# A helical minibinder against a Halorhodospira DUF6682 protein

The target was a DUF6682 family protein from Halorhodospira, possibly a single domain of it. Its site was mostly helical, with a nonpolar middle bordered by charged side chains and loops.

Target sequence: MPTVTAKMILDRASSTLNDEAGVRWGSADLLTYVSDAQREIVILKPSANALNDVVALTPGTRQRLPQGGITLIDVVRNMGGDGNTPGRAVRPVRRAILDATRPDWHTEPPSAEVKHFVFDERDPKTFYVTPGQPDPAGHLEIVYSASPAEVESLESPITLDDVFQTPIYYYVMSRAHAKSSTPRPQLATLYYEQFVTAVTGRIEAQRDMHQVRAHQRVEEGIGHA

Starting design, a 63-residue minibinder: GFSEEYFELMRKPFKRLKKKLEKNYGPEDVKLSPEQKEFKKNMEKFLKYAEKRNDRDEKEFRK

Folding the sequences together gives this model.
């Protein structure tokens, strides 16, 4: 459970901006930047807001993620009819192979115990299971990426793990320098690149074959464990 | 608010990231691991999102 609050990040940002009184950037705007940062982090790194849930399936082969889900990451195992009985692991299978070897798999006799799942990245909120589910359906343990909840209060902890406090700070700094009475667009782009680097753990453009700059390795190590 | 210069300057990081992505992950004859394919996919989604956000902010600035 995250312990870093939006206030902790924004106090640091306001101190660096020399705006502790909030005259140039109000807390509502800065708080919006925190939420925006988390959304962009999850796009770059879906695992940053991965949830492991036991979900009740619906009859048939076609299944949907829980509300707020962005993309399936994995289907782990069956969880029984009560959702509480760990069972057989579920294996992925490519749709093309399944369609070729078992063309009728959508209409085969149902079973609550799932053997395989089919996932197509182009439809990330949907996955299929085989055998198809009866009524009542079984349960699966799944892992999926979800939209981060908005951070609406300074006192609220951030939605993502505390290790993301640094990239969120960089993002806030980027947006603040982009939007002010005296904008600093070069600083804004610098902070934005630092944000991307901090989330992805590397930016190859800054570390090409011409680099003798040992300081570049420090940025690869900051906060992606 | 924003400066007009900001929106053009923000296109530089987007262009730099796209060029690097194409150089290292784009050539059709380059075999990519599953992890590299996922990174490429996520970065492409991110750049599309970020460019749309930048365009939306520019539209609001000019309003």
């Amino acid at each position: 459970m995250p312990t870093v609050t939006a206030k902790m990040i924004l106090d640091r940002a306001s101190s660096t901006l020399n705006d502790e009184a909030g005259v140039r950037w109000g807390s509502a705007d800065l708080l919006t930047y925190v939420s925006d940062a988390q959304r962009e982090i999850v796009i770059l790194k879906p695992s940053a807001n991965a949830l492991n849930d036991v979900v009740a399936l619906t009859p048939g082969t076609r299944q949907r993620l829980p509300q707020g889900g962005i993309t399936l990451i994995d289907v782990v195992r069956n969880m029984g009819g009560d959702g509480n009985t760990p069972g057989r692991a579920v294996r992925p299978v490519r749709r093309a192979i399944l369609d070729a070897t078992r063309p009728d798999w959508h209409t085969e006799p149902p079973s609550a115990e799932v053997k395989h799942f089919v996932f197509d990245e182009r439809d990330p909120k949907t996955f299929y299971v085989t055998p198809g589910q009866p009524d009542p359906a079984g349960h699966l343990e799944i892992v999926y990426s979800a939209s981060p909840a908005e951070v609406e209060s300074l006192e609220s902890p951030i939605t993502l793990d505390d290790v993301f406090q640094t990239p969120i700070y960089y993002y806030v700094m980027s947006r603040a320098h982009a939007k002010s009475s005296t904008p600093r667009p070069q600083l804004a782009t610098l902070y934005y690149e630092q944000f991307v680097t901090a989330v992805t753990g590397r930016i190859e453009a800054q570390r090409d074959m011409h680099q003798v700059r040992a300081h570049q390795r420090v940025e690869e190590g900051i906060g992606h464990a | 608010g924003f400066s007009e210069e900001y929106f053009e300057l923000m296109r530089k990081p987007f262009k730099r990231l796209k060029k690097k992505l194409e150089k290292n992950y784009g050539p059709e004859d380059v075999k990519l691991s599953p992890e590299q394919k996922e990174f490429k996919k996520n970065m492409e989604k991110f750049l599309k999102y970020a460019e749309k956000r930048n365009d939306r902010d520019e539209k609001e600035f000019r309003k």

All structures and effects on binding were computed predictions, not measurements.

At the start, binder helix 1 ran across target Pro185, Thr189, Tyr192 and Glu193, while helix 2 lay against target Glu40, Ile43, Leu44 and Pro46 and also reached Tyr192. Each mutant was made from, and compared with, the current lead, initially the starting design.

## The rim around target Arg175 and Pro185

The R53Y mutant underperformed the current lead in predicted binding. Binder Arg53, on helix 2, had formed a salt bridge with target Glu40 and hydrogen bonds to Tyr171 and Tyr192, despite lying near the like-charged target Arg175. The mutant could not be placed reliably. Tyrosine cannot pair charges with Glu40, which probably outweighed any relief from repulsion.

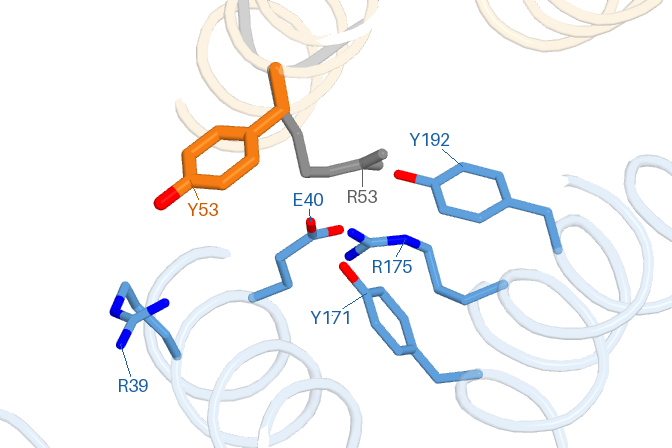
R53Y overlaid on the lead's pose, with the old side chain gray, the new one orange, and target Arg39, Glu40, Tyr171, Arg175 and Tyr192 blue. Here and below, any dashes link polar atoms that lie close in one sampled model; a bond that most other predictions lack is treated as absent in the text.

Note on D57V: it sharply weakened predicted affinity. Binder Asp57, further along helix 2, had only grazed target Arg175, yet with valine no dependable binding arrangement emerged. So small a contact hardly explained the loss, although the aspartate may have offset the positive charge gathered there.

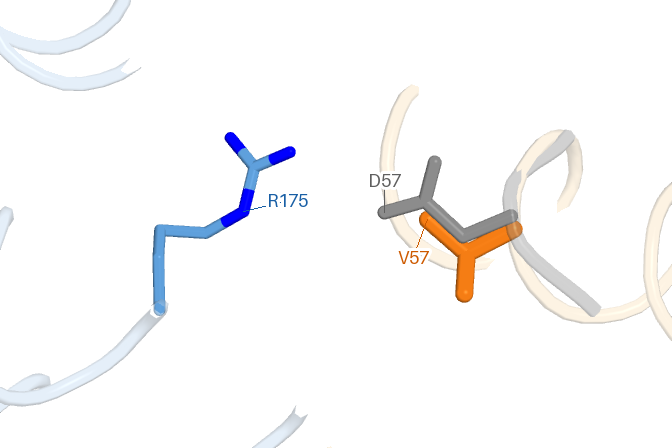
D57V laid onto the lead's pose, beside target Arg175.

After E5I, the binder was predicted to bind far more loosely. Binder Glu5, early in helix 1, had just brushed target Pro185, and the mutant's placement was uncertain. A branched, nonpolar side chain may have suited this edge poorly, but the contacts gave no clear reason.

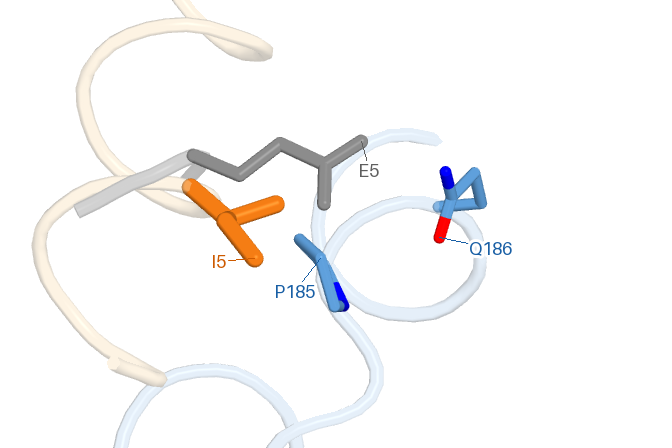
E5I superimposed on the lead's pose, with target Pro185 and Gln186.

## The two helices facing the site

The computed expectation was that A50F greatly weakened binding. Binder Ala50, on helix 2, had made marginal contact with target Tyr192, and the mutant had no well-defined position on the target. There may have been too little room for a phenyl ring where a methyl group had sat.

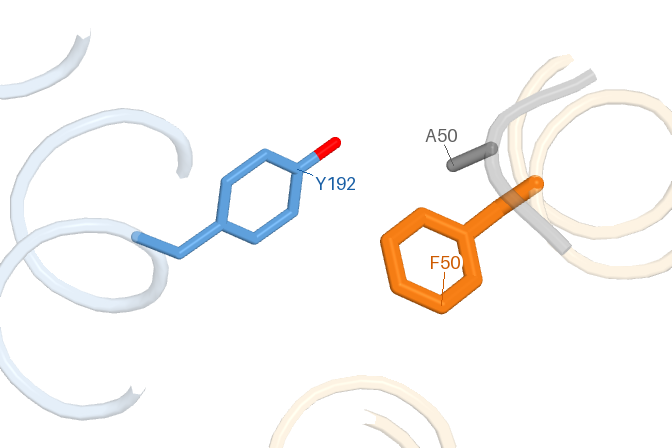
A50F with target Tyr192.

Binding was modelled for N42E, and the result was a large loss relative to the current lead. Binder Asn42, on helix 2, had rested against target Pro46. No trustworthy complex was obtained with glutamate, whose extra length or charge may have been awkward against the proline ring.

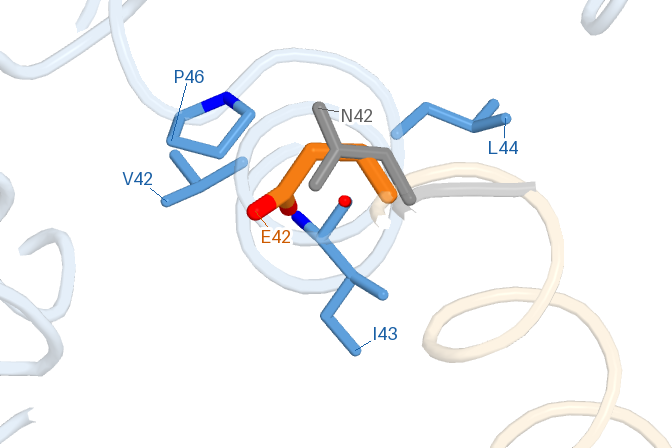
N42E overlaid on the lead's pose, near target Val42, Ile43, Leu44 and Pro46.

Assessed Y6I. Predicted verdict: a loss. Binder Tyr6, on helix 1, had nestled among target Ala178, Pro185 and Ala188. With isoleucine the binder sat differently, and the new side chain merely skimmed target Gln186. The broad ring seemed better able to span those small nonpolar residues.

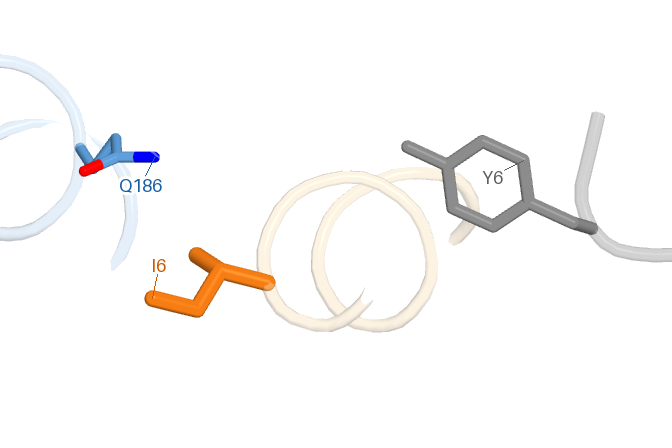
Y6I beside target Gln186, with the old binder laid onto the new pose.

Predicted binding of E5D+L9Q+F46W+R53E fell short of the current lead's. Binder Leu9 had leaned on target Pro185, which Glu5 only brushed, and binder Phe46 had sat among target Glu40, Leu44, Tyr192, Phe195 and Val196. The mutant's placement was unresolved. Tryptophan may have crowded that patch, and binder Glu53 may have repelled target Glu40, but no single replacement could be blamed.

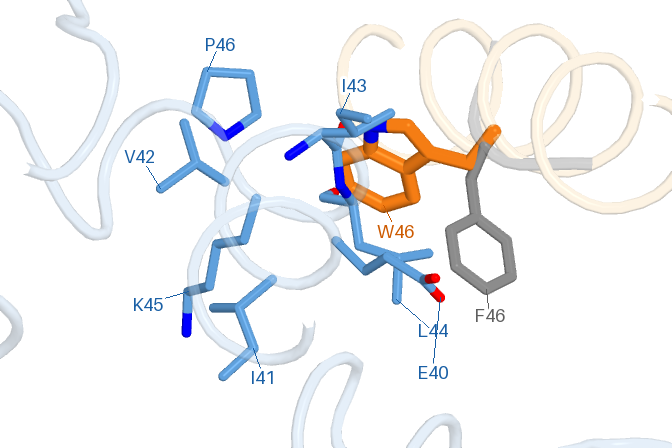
F46W on the lead's pose, with target residues Glu40 through Pro46.

Note on S3F+E5N+K20R+D57N: computed affinity dropped steeply. Binder Ser3 had lacked a steady partner, while Glu5, Lys20 and Asp57 had lightly touched target Pro185, Glu204 and Arg175, respectively. The mutant gave no reliable complex, which those faint contacts did not explain. Removing two negative charges was one possible cause.

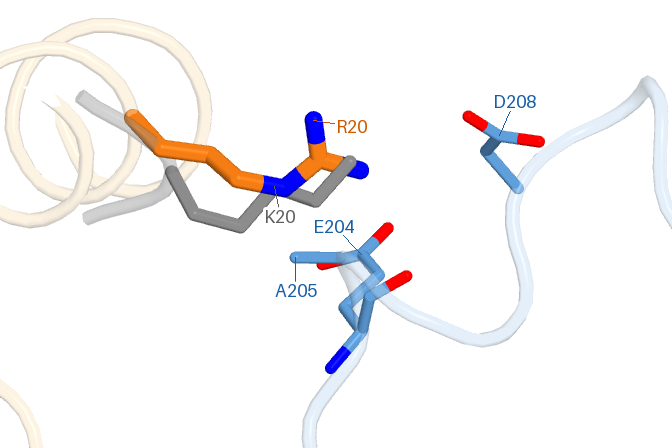
K20R overlaid on the lead's pose, near target Glu204, Ala205 and Asp208.

After S3G+F14A+R16F+L17M, much looser binding was expected. On binder helix 1, Phe14 had met target Tyr192, Arg16 had paired with target Glu193, and Leu17 had lain against target Ile203. The mutant could not be positioned with confidence. Losing an aromatic ring and a salt bridge together plausibly mattered, though the replacements were not tested separately.

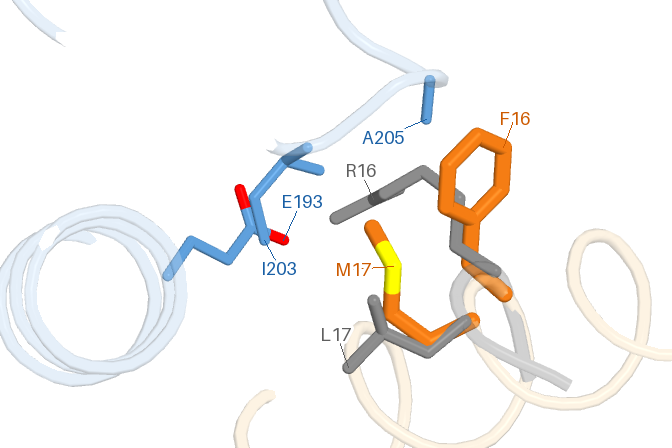
L17M and R16F laid onto the lead's pose, with target Glu193, Ile203 and Ala205.

## Helix 2 beside target Pro46 and Tyr192

The prediction was that N42Q weakened binding severely. Glutamine kept the amide that binder Asn42 had presented near target Pro46 but added a methylene, and the binding arrangement became uncertain. Since neutral glutamine and charged glutamate both fared badly, length looked a likelier problem than charge.

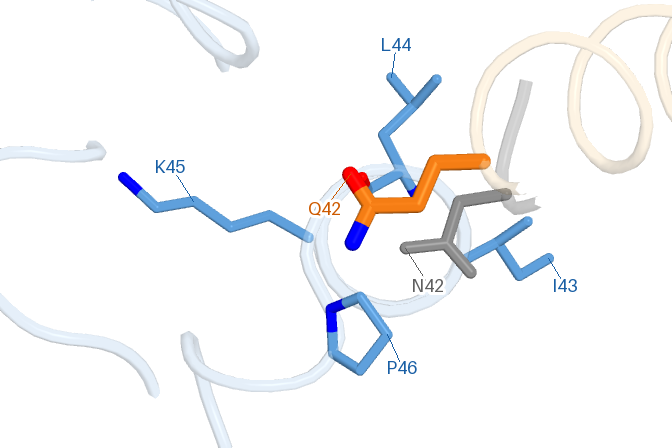
N42Q with target Ile43, Leu44, Lys45 and Pro46.

Binding was examined for A50L, and the computed result was a large loss against the current lead. Leucine added bulk where binder Ala50 had just reached target Tyr192, and no dependable placement followed. Together with A50F, this suggested a gap too narrow for a large side chain, whether aromatic or aliphatic.

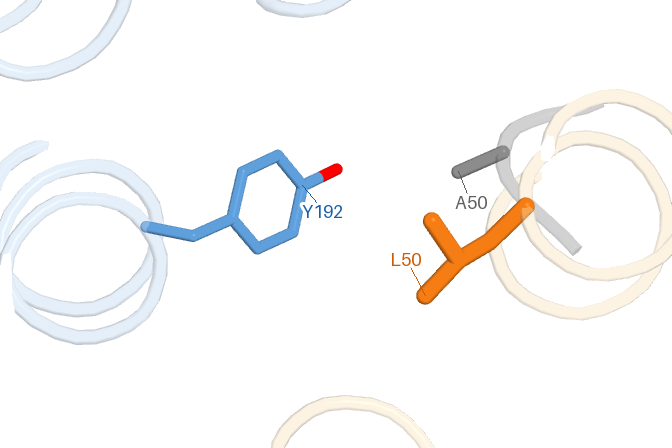
A50L beside target Tyr192.

## Helix 1 and the N-terminal loop

Evaluated E5H+M10I+R16I+N24P. Predicted verdict: a large loss. Binder Met10 had lain across target Thr189 and Tyr192, and Arg16 had bridged to target Glu193, while binder Glu5 and Asn24 had made little or no contact. The mutant's position was unclear. Isoleucine could not keep the salt bridge, and proline may have disturbed helix 1, but the causes could not be separated.

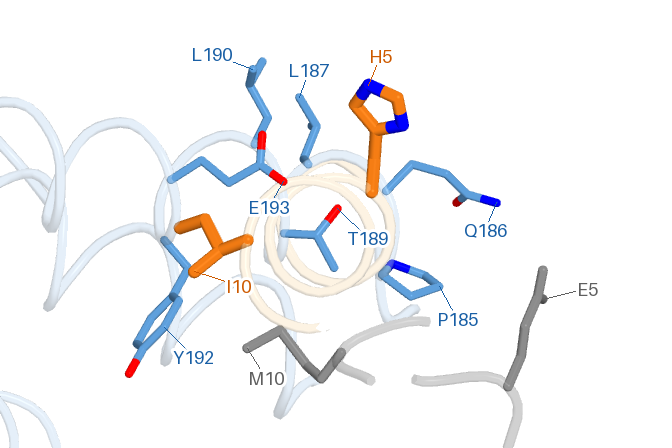
M10I and E5H on the lead's pose, with target residues including Pro185, Gln186, Thr189 and Tyr192.

The G1Y+M10Q+F14I+L17F mutant trailed the current lead by a wide margin in modelled binding. Binder Gly1 had made no steady contact, whereas Met10, Phe14 and Leu17 had formed a nonpolar stripe against target Thr189, Tyr192 and Ile203. No convincing complex emerged. Changing the stripe's shape and polarity together may have spoiled its fit.

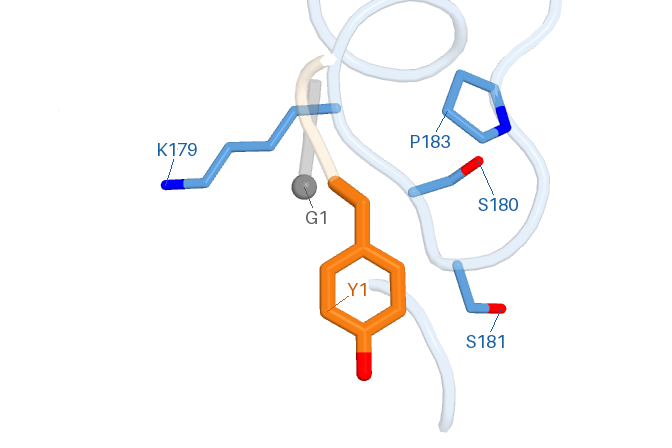
G1Y superimposed on the lead's pose, near target Lys179, Ser180, Ser181 and Pro183.

Note on F2Y: it greatly improved predicted affinity. Binder Phe2, in the N-terminal loop, had only grazed target Pro183. Tyr2 instead settled against target Ala178 and Lys179, the binder shifted, and its Ser3 gained contact with target Pro185. The added hydroxyl may have suited the ring to this partly polar edge, although no hydrogen bond from it was seen. This mutant became the current lead.

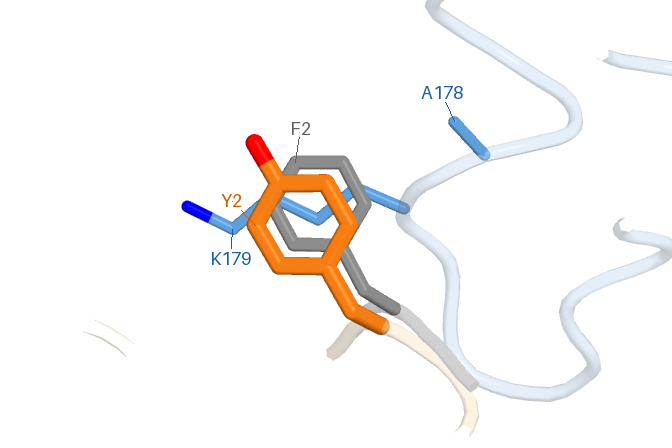
F2Y with target Ala178 and Lys179.

After Y2G, the binder was expected to hold far more loosely. Glycine kept none of binder Tyr2's contact with target Ala178 and Lys179. The binder shifted, its Gly1 lost a backbone hydrogen bond with target Ser180, and its Ser3 left target Pro183 and Pro185. Binder Tyr49 gained contact with target Arg39, and Asp57 formed a salt bridge with target Arg175, but these did not compensate. Tyr2 appeared to anchor the whole loop and was retained.

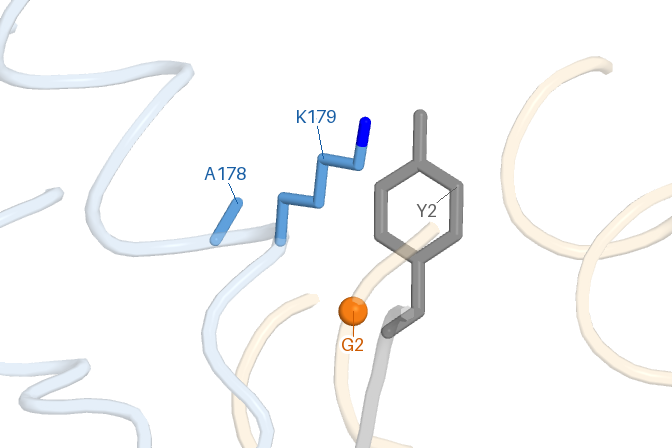
Y2G with target Ala178 and Lys179.

## The surface around target Val196

The modelled expectation was that E4D+P13F+P27G+K41R strengthened binding. Binder Pro13, on helix 1, had rested on target Glu193 alone, whereas Phe13 also covered Tyr192 and Val196. On helix 2, Arg41 made a salt bridge with target Glu121, which Lys41 had made at the start but not in the current lead. Binder positions 4 and 27 had no steady partners before or after.

Elsewhere, binder Leu9 reached target Thr189 and Leu17 regained target Ile203, while Ser3 lost target Pro183 and Pro185. Phenylalanine plausibly added nonpolar surface and relieved a proline's strain on the helix, but its share was not isolated. All four replacements were carried into the current lead.

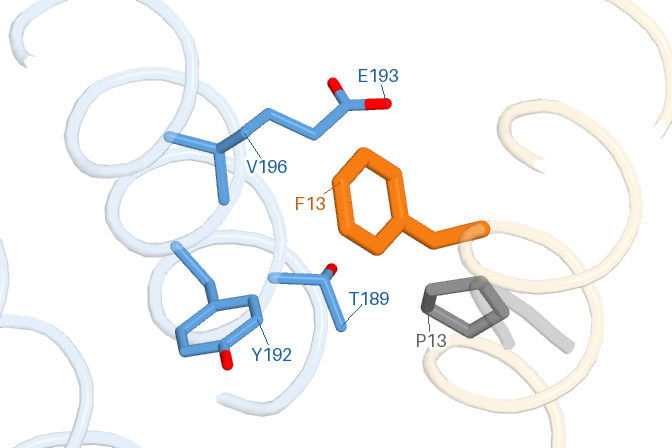
P13F with target Thr189, Tyr192, Glu193 and Val196.

Binding was computed for M43Q, and the result was a large loss relative to the current lead. Binder Met43, on helix 2, had made only glancing contact with target Leu44, Thr200 and Ile203, yet the mutant could not be placed reliably. A polar amide may have been costly in these largely nonpolar surroundings. Met43 stayed.

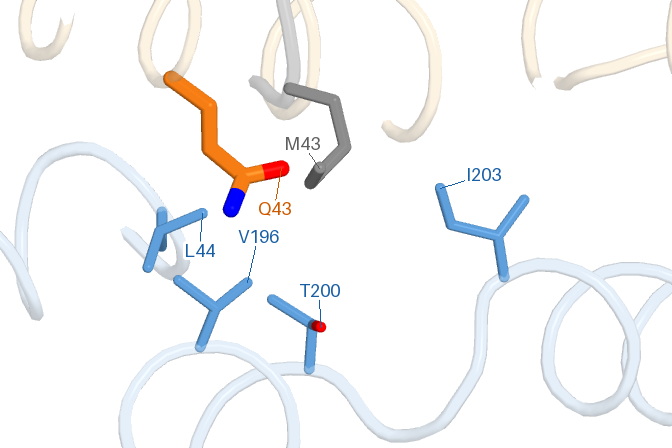
M43Q overlaid on the lead's pose, with target Leu44, Val196, Thr200 and Ile203.

## The whole interface

The best design overall carried F2Y+E4D+P13F+P27G+K41R. It was predicted to bind far better than the starting design, and its interface was modelled with confidence.

Final sequence: GYSDEYFELMRKFFKRLKKKLEKNYGGEDVKLSPEQKEFKRNMEKFLKYAEKRNDRDEKEFRK

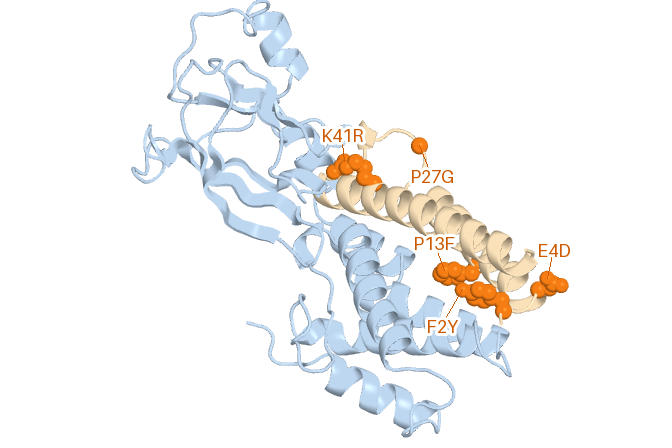
The final complex, with the target pale blue, the binder pale orange, and side chains that differ from the start as orange spheres.

The predictions favored a nonpolar, aromatic-rich face over target Leu44, Tyr192 and Val196, supplied by binder Met10, Phe13, Phe14 and Phe46. At one end they favored tyrosines at binder positions 2 and 6, against the patch around target Ala178, each supported by single replacements. At the other end, binder Leu17, Tyr25 and Phe39 covered target Ile203, though none was tested alone.

Around this face, the favored design matched target glutamates with positive side chains: binder Arg53 with Glu40, Arg41 with Glu121, Arg16 with Glu193, and Lys20 with Glu204. Of these, only Arg53 was probed by itself.

The predictions also favored keeping small Ala50, short Asn42, nonpolar Met43 and acidic Glu5 and Asp57 in the binder. They argued against bulk at position 50, extra length at 42, a polar amide at 43, loss of the positive charge at 53, and branched nonpolar residues at 5 or 57, even though most of these positions scarcely met the target.